Designing a minibinder against Noca_3248

The site on the UPF0102 protein Noca_3248, from Nocardioides sp., posed a mixed chemical problem. A binder had to cover an alanine-rich helix, whose small side chains offered little to hold, while also accommodating a neighbouring strand and loop rich in charged arginines.

The target sequence was: MTSSAAAAIKQALGAYGETLAARHLVGQGMVLLERNWRCEAGEIDLVLRDGDVLVVCEVKTRSSLRYGTPHEAVTDIKVARLRRLASRWVQDRGVAVRDIRIDLVGIVRPRRGSSVVDHVRGIG

The starting binder, a minibinder of 68 residues, was: MEELRRKLLKLMRKLGGKVFYKALAEEGEEIYEEDYDYYFSEEEMEEFVDSFNEELLEKLIEAFEELQ

Predicted starting complex, target first:
């Protein structure tokens, strides 16, 4: 398998994970505003609105069932970074929001059966 | 764009889940024996191919064609 082919397939798995996460969040009553937003300081996987609250959601996709849930990997430093990116997005789009919440969605793909969505609301 | 999605679906049905673990191993991911059977149901395959823009669909089709 070429390196280019492997990279494309890995990219596809990530994109699929984001689709599953977005479906879950919309199913919870949120409105998807943007996907894969990027600026000089970094990127945001999903930006959503939950009523008056802006939700920035980090999506972690595991190709392996061996490892635990993705929510254990998020640090205060990562949360602070995501909050700065969320503020940047708000400034760039000119959208009025009452508060910002950071969520984490883990997509765990079992060897057999459907993907498992692990949603942690308000990780910071 | 529907034609590209149908073509990708046909390739996925032919190649099965092993292609995904091989790709992850090539990208330096740790692969365990229990991960060798990455299975998609038909509904999941349809949802998977609907996740991509045209550019990524074309890249994936080329990638899967290389693996045949």
């Amino acid at each position: 398998m070429t390196s280019s082919a492997a990279a494309a397939i890995k990219q596809a798995l990530g994109a699929y994970g984001e689709t599953l996460a977005a479906r879950h969040l919309v199913g919870q009553g949120m409105v998807l505003l943007e996907r894969n937003w990027r600026c000089e300081a970094g990127e945001i996987d999903l930006v959503l609105r939950d009523g008056d609250v802006l939700v920035v959601c980090e999506v972690k996709t595991r190709s392996s069932l061996r490892y635990g849930t993705p929510h254990e990997a998020v640090t205060d430093i990562k949360v602070a970074r995501l909050r700065r990116l969320a503020s940047r997005w708000v400034q760039d789009r000119g959208v009025a929001v009452r508060d910002i919440r950071i969520d984490l969605v883990g997509i765990v793909r079992p060897r057999r059966g459907s993907s498992v969505v692990d949603h942690v609301r308000g990780i910071g | 764009m529907e034609e590209l999605r149908r073509k990708l679906l046909k390739l996925m049905r032919k190649l099965g889940g092993k292609v995904f673990y091989k790709a992850l191993a090539e990208e330096g991911e740790e692969i365990y024996e229990e991960d060798y059977d990455y299975y998609f149901s038909e509904e999941e395959m349809e949802e998977f191919v609907d996740s991509f823009n045209e550019e990524l669909l074309e890249k994936l089709i080329e990638a899967f064609e290389e693996l045949q």

All structures and binding effects here were computed rather than measured, and the predictions could be mistaken. Each mutant was made from, and compared with, the best design up to that point, called the reference.

L67I changed a leucine near the end of the binder's fourth helix that lay against target Met1. Once the edit was made, the binder was predicted to grip about as tightly as the reference, and the edit was dropped. Isoleucine kept the Met1 contact, suggesting that either aliphatic shape served there.

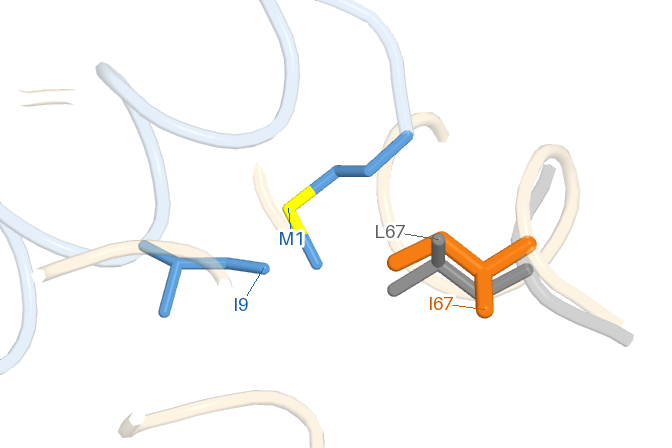
L67I is shown with target Met1 and Ile9, with the old side chain in gray, the new one in orange and target residues in blue. The close-ups each come from a single predicted structure, whose polar contacts are dashed; a bond that most other predictions lack is treated as absent in the text.

K22R replaced a lysine in the binder's second helix that only grazed target Met1. In our computational screen, it left predicted binding essentially unchanged and was not kept. Arginine preserved both the positive charge and the marginal contact.

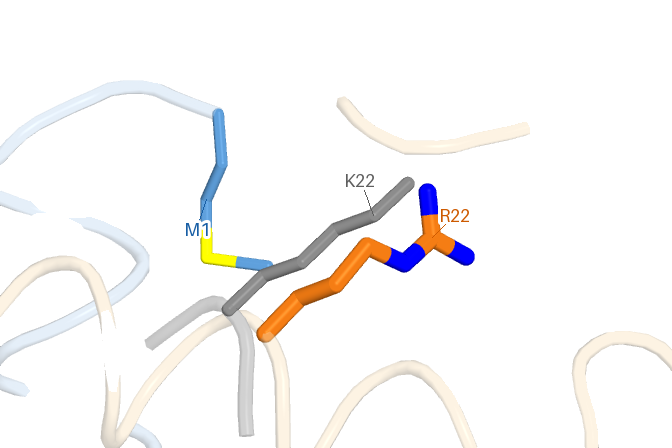
K22R is shown with target Met1.

F52L altered a binder loop residue that rested on target Ala12 and Ala15. After this edit, the binder was expected to bind tighter, and the mutant became the reference. Leucine retained only the Ala12 contact, and binder Ser51 lost its hydrogen bond to target Thr19, but binder Tyr39 and Phe40 both reached target Leu13. A smaller nonpolar side chain may have let the binder settle better along the helix.

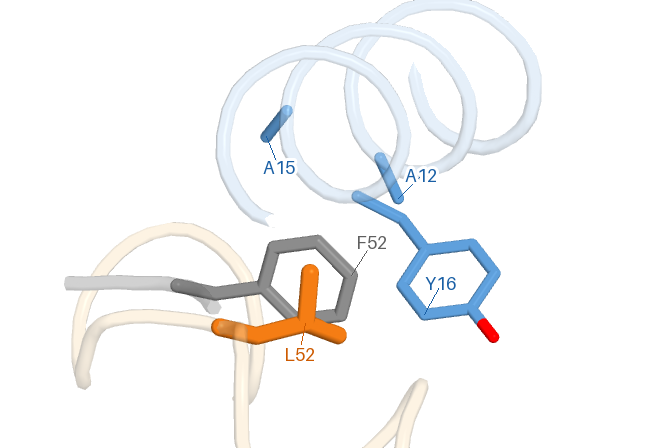
F52L is shown with target Ala12, Ala15 and Tyr16.

E26R/L52E changed two binder loop residues, Glu26 against target Met1 and Leu52 against target Ala12. The pair weakened predicted binding greatly and was discarded. Binder Arg26 found no lasting partner, Glu52 merely brushed the target, and the whole binder shifted position. Putting a carboxylate on a nonpolar patch was a plausible cause, although the effects of the two edits could not be separated.

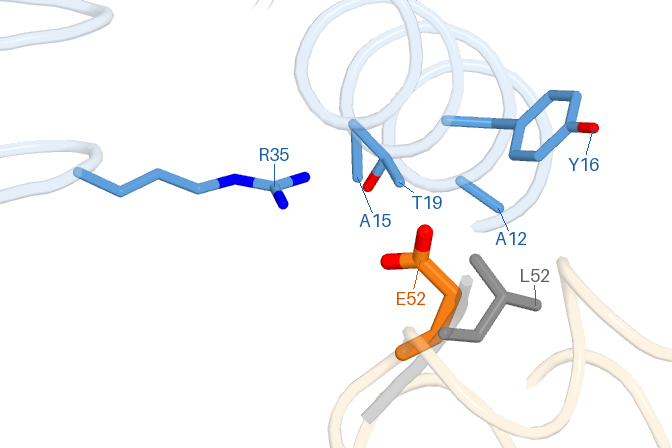
L52E is shown with target Ala12, Ala15, Tyr16, Thr19 and Arg35.

A23Y/Y38E replaced binder Ala23, which sat in the second helix against target Met1, Ala6 and Ile9, and binder Tyr38, a loop residue that skimmed target Arg111 and Arg112. Judged against the reference, the mutant's modelled hold was neither firmer nor looser, so neither edit was kept. Binder Tyr23 extended its reach to target Lys10 and Leu13, while Glu38 made no stable contact. However, binder Glu27 and Leu24 lost their respective contacts with Lys10 and Leu13, so the ring may simply have taken over its neighbours' work.

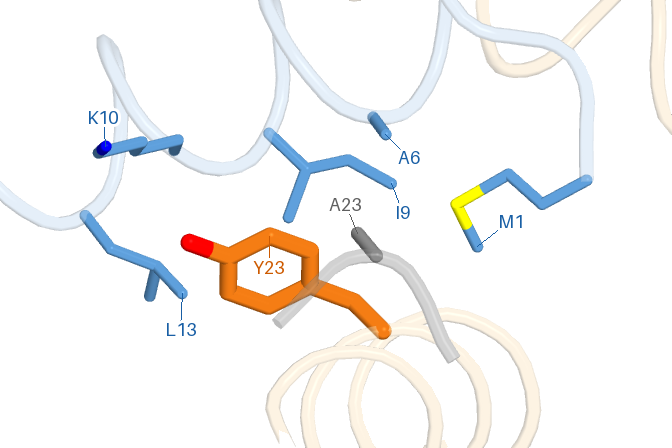
A23Y is shown with target Met1, Ala6, Ile9, Lys10 and Leu13.

D35Y/F48Y changed binder Asp35, a loop residue with no regular partner on the target, and binder Phe48, which covered target Ala12, Leu13 and Tyr16 from the third helix. With both edits made, the predicted grip was far looser, and the mutant was rejected. The binder could not be placed reliably, so no new contacts could be read. An added hydroxyl at position 48 might have been costly to bury, but the edit at position 35 could also have contributed.

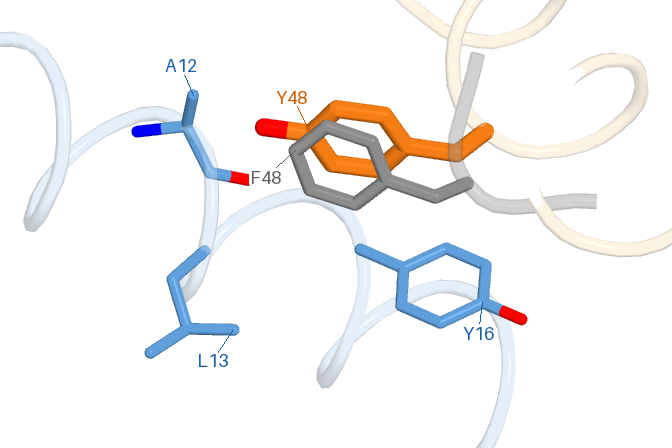
F48Y is shown with target Ala12, Leu13 and Tyr16.

F64I replaced a ring in the binder's fourth helix that leaned on target Ile9. The edit was predicted to weaken binding and was not carried forward. Isoleucine made no consistent target contact, and binder Leu24 and Tyr39 came away from target Leu13. The shorter side chain probably could not span the gap that phenylalanine had filled.

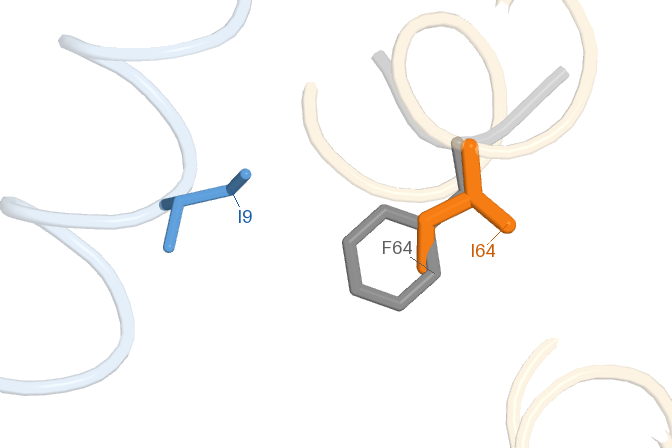
F64I is shown with target Ile9.

L15I changed a residue in the binder's first helix that had no sustained contact with the target. After the edit, the binder was predicted to bind tighter, and this mutant became the reference. Ile15 also stayed off the target, but binder Tyr21 met target Ser63 and binder Leu24 met target Thr61, while some contacts near the target's N-terminus were lost. A change in the binder's internal packing was possible, though the contacts gave no direct explanation.

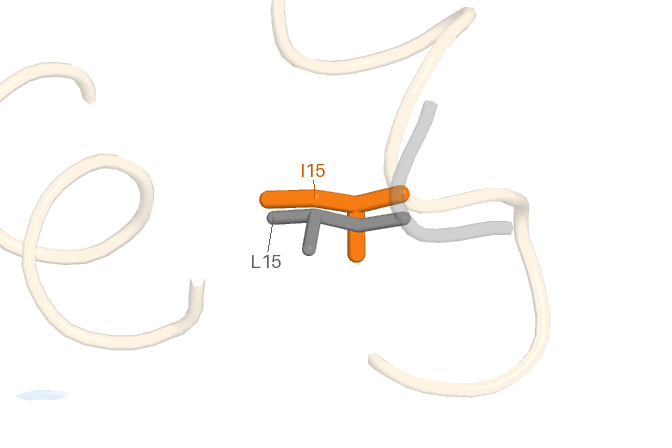
L15I is shown with no target residue close enough to be drawn.

Y21N replaced a tyrosine in the binder's second helix that lay against target Ser63. This edit weakened computed binding, and tyrosine was retained. Asparagine hardly reached Ser63, binder Leu24 lost target Thr61, and binder Tyr39 no longer packed against target Arg109. The long aromatic side chain seemed to help support this side of the interface.

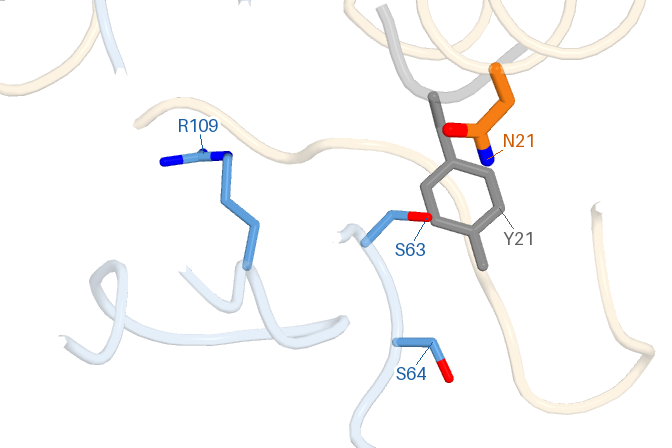
Y21N is shown with target Ser63, Ser64 and Arg109.

E65M changed a glutamate in the binder's fourth helix that did not steadily engage the target. Compared with the reference, the mutant's predicted hold was about the same, and the reference stood. Methionine did not engage the target either. Binder Tyr21 traded its contact with target Ser63 for a hydrogen bond to the backbone of target Pro110, with no evident net benefit.

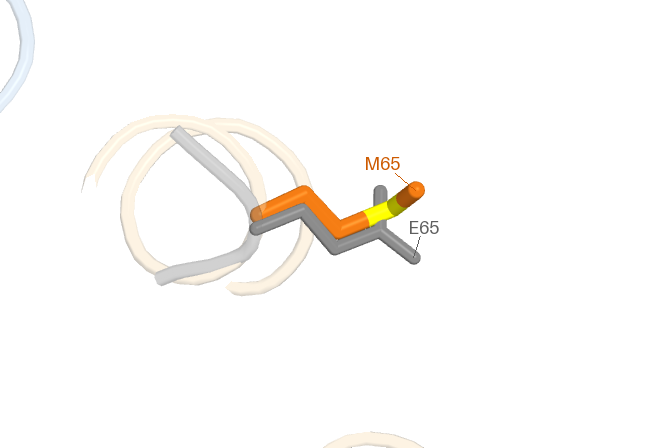
E65M is shown with no target residue near enough to be drawn.

A63I enlarged a residue in the binder's fourth helix that touched target Ala5. With isoleucine in place, the binder was expected to grip about as tightly as before, and the edit was set aside. The larger side chain still rested only on Ala5, and at target Met1 binder Lys22 gained a contact as Leu67 lost one. The extra bulk apparently found little more to cover.

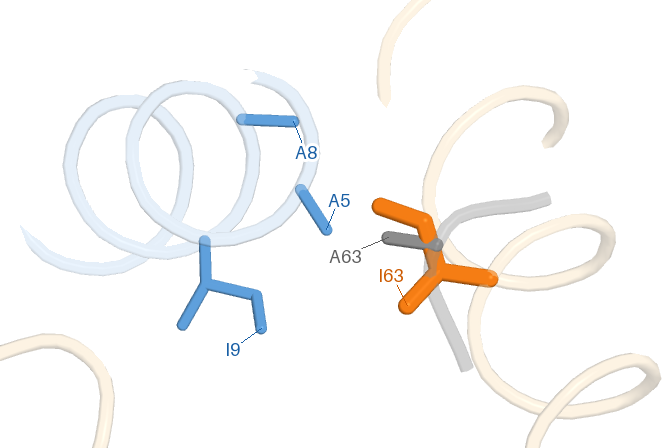
A63I is shown with target Ala5, Ala8 and Ile9.

A25R replaced a binder loop alanine in glancing contact with target Ser63. The screen predicted little change in binding, and alanine stayed. Arginine formed no persistent interaction with the target. Contacts gained elsewhere with target Met1 and Ala6 may have offset those lost with Thr61 and Ser63.

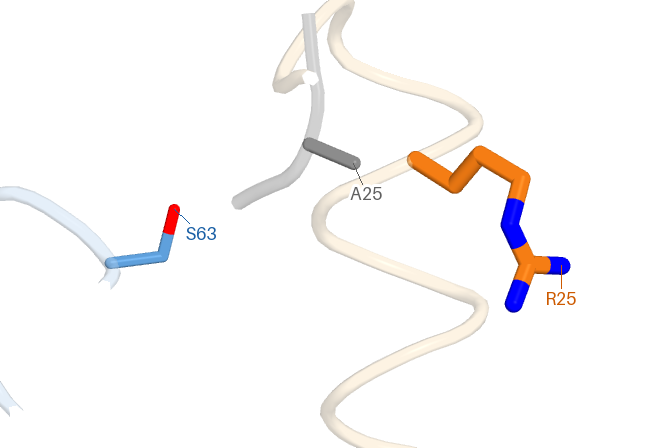
A25R is shown with target Ser63.

Y38N/E65M changed binder Tyr38, which in this reference rested on target Arg112, and binder Glu65, which had no steady partner on the target. After these edits, the binder was predicted to bind tighter, and both entered the reference. Neither new residue held the target directly. Binder Tyr21, however, left target Ser63, packed against target Arg109, and formed hydrogen bonds with Arg109 and the Pro110 backbone. Because E65M alone had been neutral on the same reference, the gain appeared to need Y38N, either by itself or together with Met65. Asparagine may have let the loop rearrange. Simply removing the ring was a less convincing explanation, since A23Y/Y38E had brought no gain.

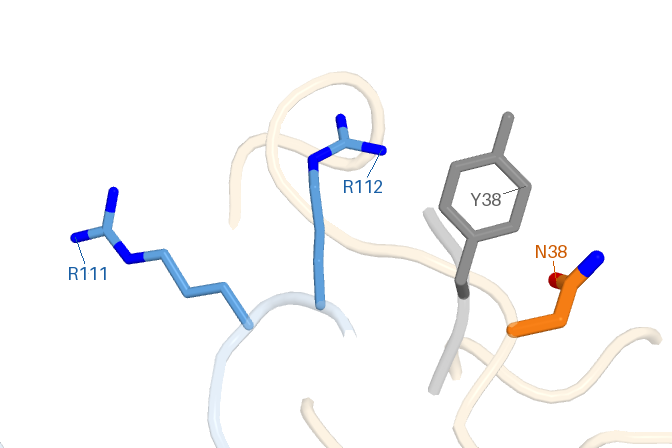
Y38N is shown with target Arg111 and Arg112.

A23I/E29Q altered binder Ala23, nestled against target Met1, Ala6 and Ile9, and binder Glu29, a loop residue that just reached target Arg66. Together they sharply weakened predicted binding and were discarded. Binder Ile23 added a contact with target Lys10, Gln29 had no stable partner, and Tyr21 lost its hydrogen bonds to target Arg109 and Pro110. Size alone was an unlikely cause, because tyrosine had been tolerated at position 23 in an earlier pair. Isoleucine's branching close to the backbone may have fitted poorly, but neither edit was tested alone.

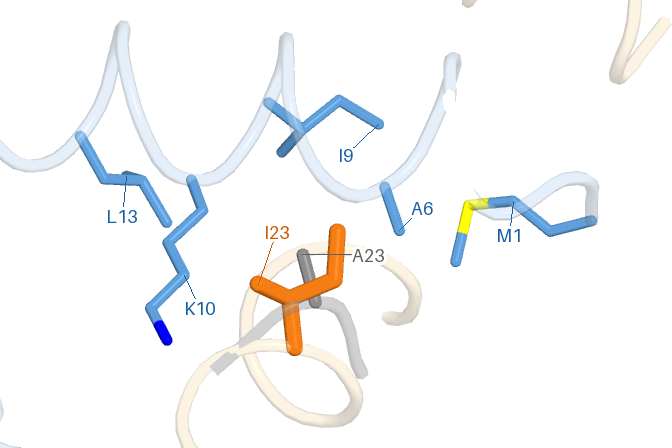
A23I is shown with target Met1, Ala6, Ile9, Lys10 and Leu13.

L56E replaced a leucine in the binder's fourth helix that packed against target Gln11. Judged against the reference, the mutant's modelled hold was far looser, and leucine was kept. Glutamate lost that contact, and across the interface binder Tyr21 lost its hydrogen bonds to target Arg109 and Arg111. A charged group that prefers water probably could not replace leucine's packing, and may have disturbed how the whole binder sat.

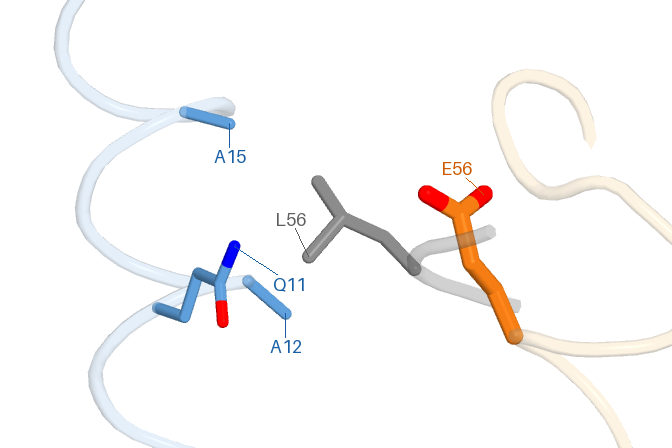
L56E is shown with target Gln11, Ala12 and Ala15.

F40V changed a binder loop residue that lay across target Leu13 and Tyr16. Once the edit was made, the binder was predicted to grip far more loosely, and the mutant was rejected. Valine reached neither residue and only grazed target Arg109, while binder Tyr21 again lost its hydrogen bonds to target Arg109 and Pro110. Valine was probably too short to anchor the loop on the target's helix.

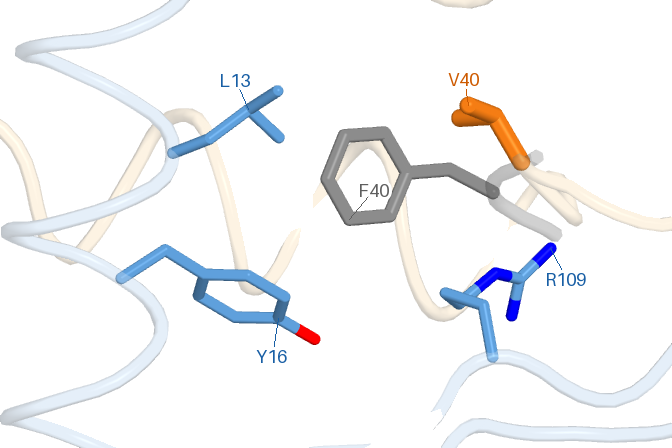
F40V is shown with target Leu13, Tyr16 and Arg109.

The best design overall carried L15I/Y38N/F52L/E65M. It was predicted to bind far better than the starting binder, and its interface was modelled with confidence.

Its sequence was: MEELRRKLLKLMRKIGGKVFYKALAEEGEEIYEEDYDNYFSEEEMEEFVDSLNEELLEKLIEAFMELQ

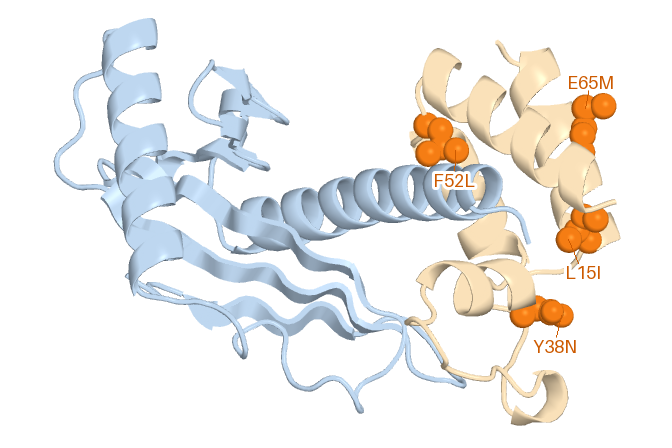
The whole final complex is shown with the target in pale blue, the binder in pale orange and the side chains that differ from the start as orange spheres.

Taken together, the predictions favored a nonpolar cover over target Ile9, Ala12, Leu13 and Tyr16, supplied by binder Phe20, Ala23, Leu24, Tyr39, Phe40, Phe48, Leu52, Leu60 and Phe64. Single edits supported phenylalanine at binder positions 40 and 64, leucine rather than phenylalanine at 52, and leucine at 56 against target Gln11. On the polar side they favored tyrosine at binder position 21, which in the final model formed hydrogen bonds with target Arg109 and the backbone of Pro110 and Arg111. That model also paired binder Asp37 and Glu44 with target Arg109, and binder Glu47 with target Arg23, although these acidic residues were never edited. Outside the direct contacts, binder Ile15 was favored, as was Asn38 in the company of Met65, while the edits at 22, 25, 63 and 67 made little difference.

The predictions argued against shortening the aromatic side chains at binder positions 21, 40 and 64, and against a negative charge at 56. Less certainly, because each came with a second edit, they also argued against glutamate at 52, tyrosine at 48 and isoleucine at 23.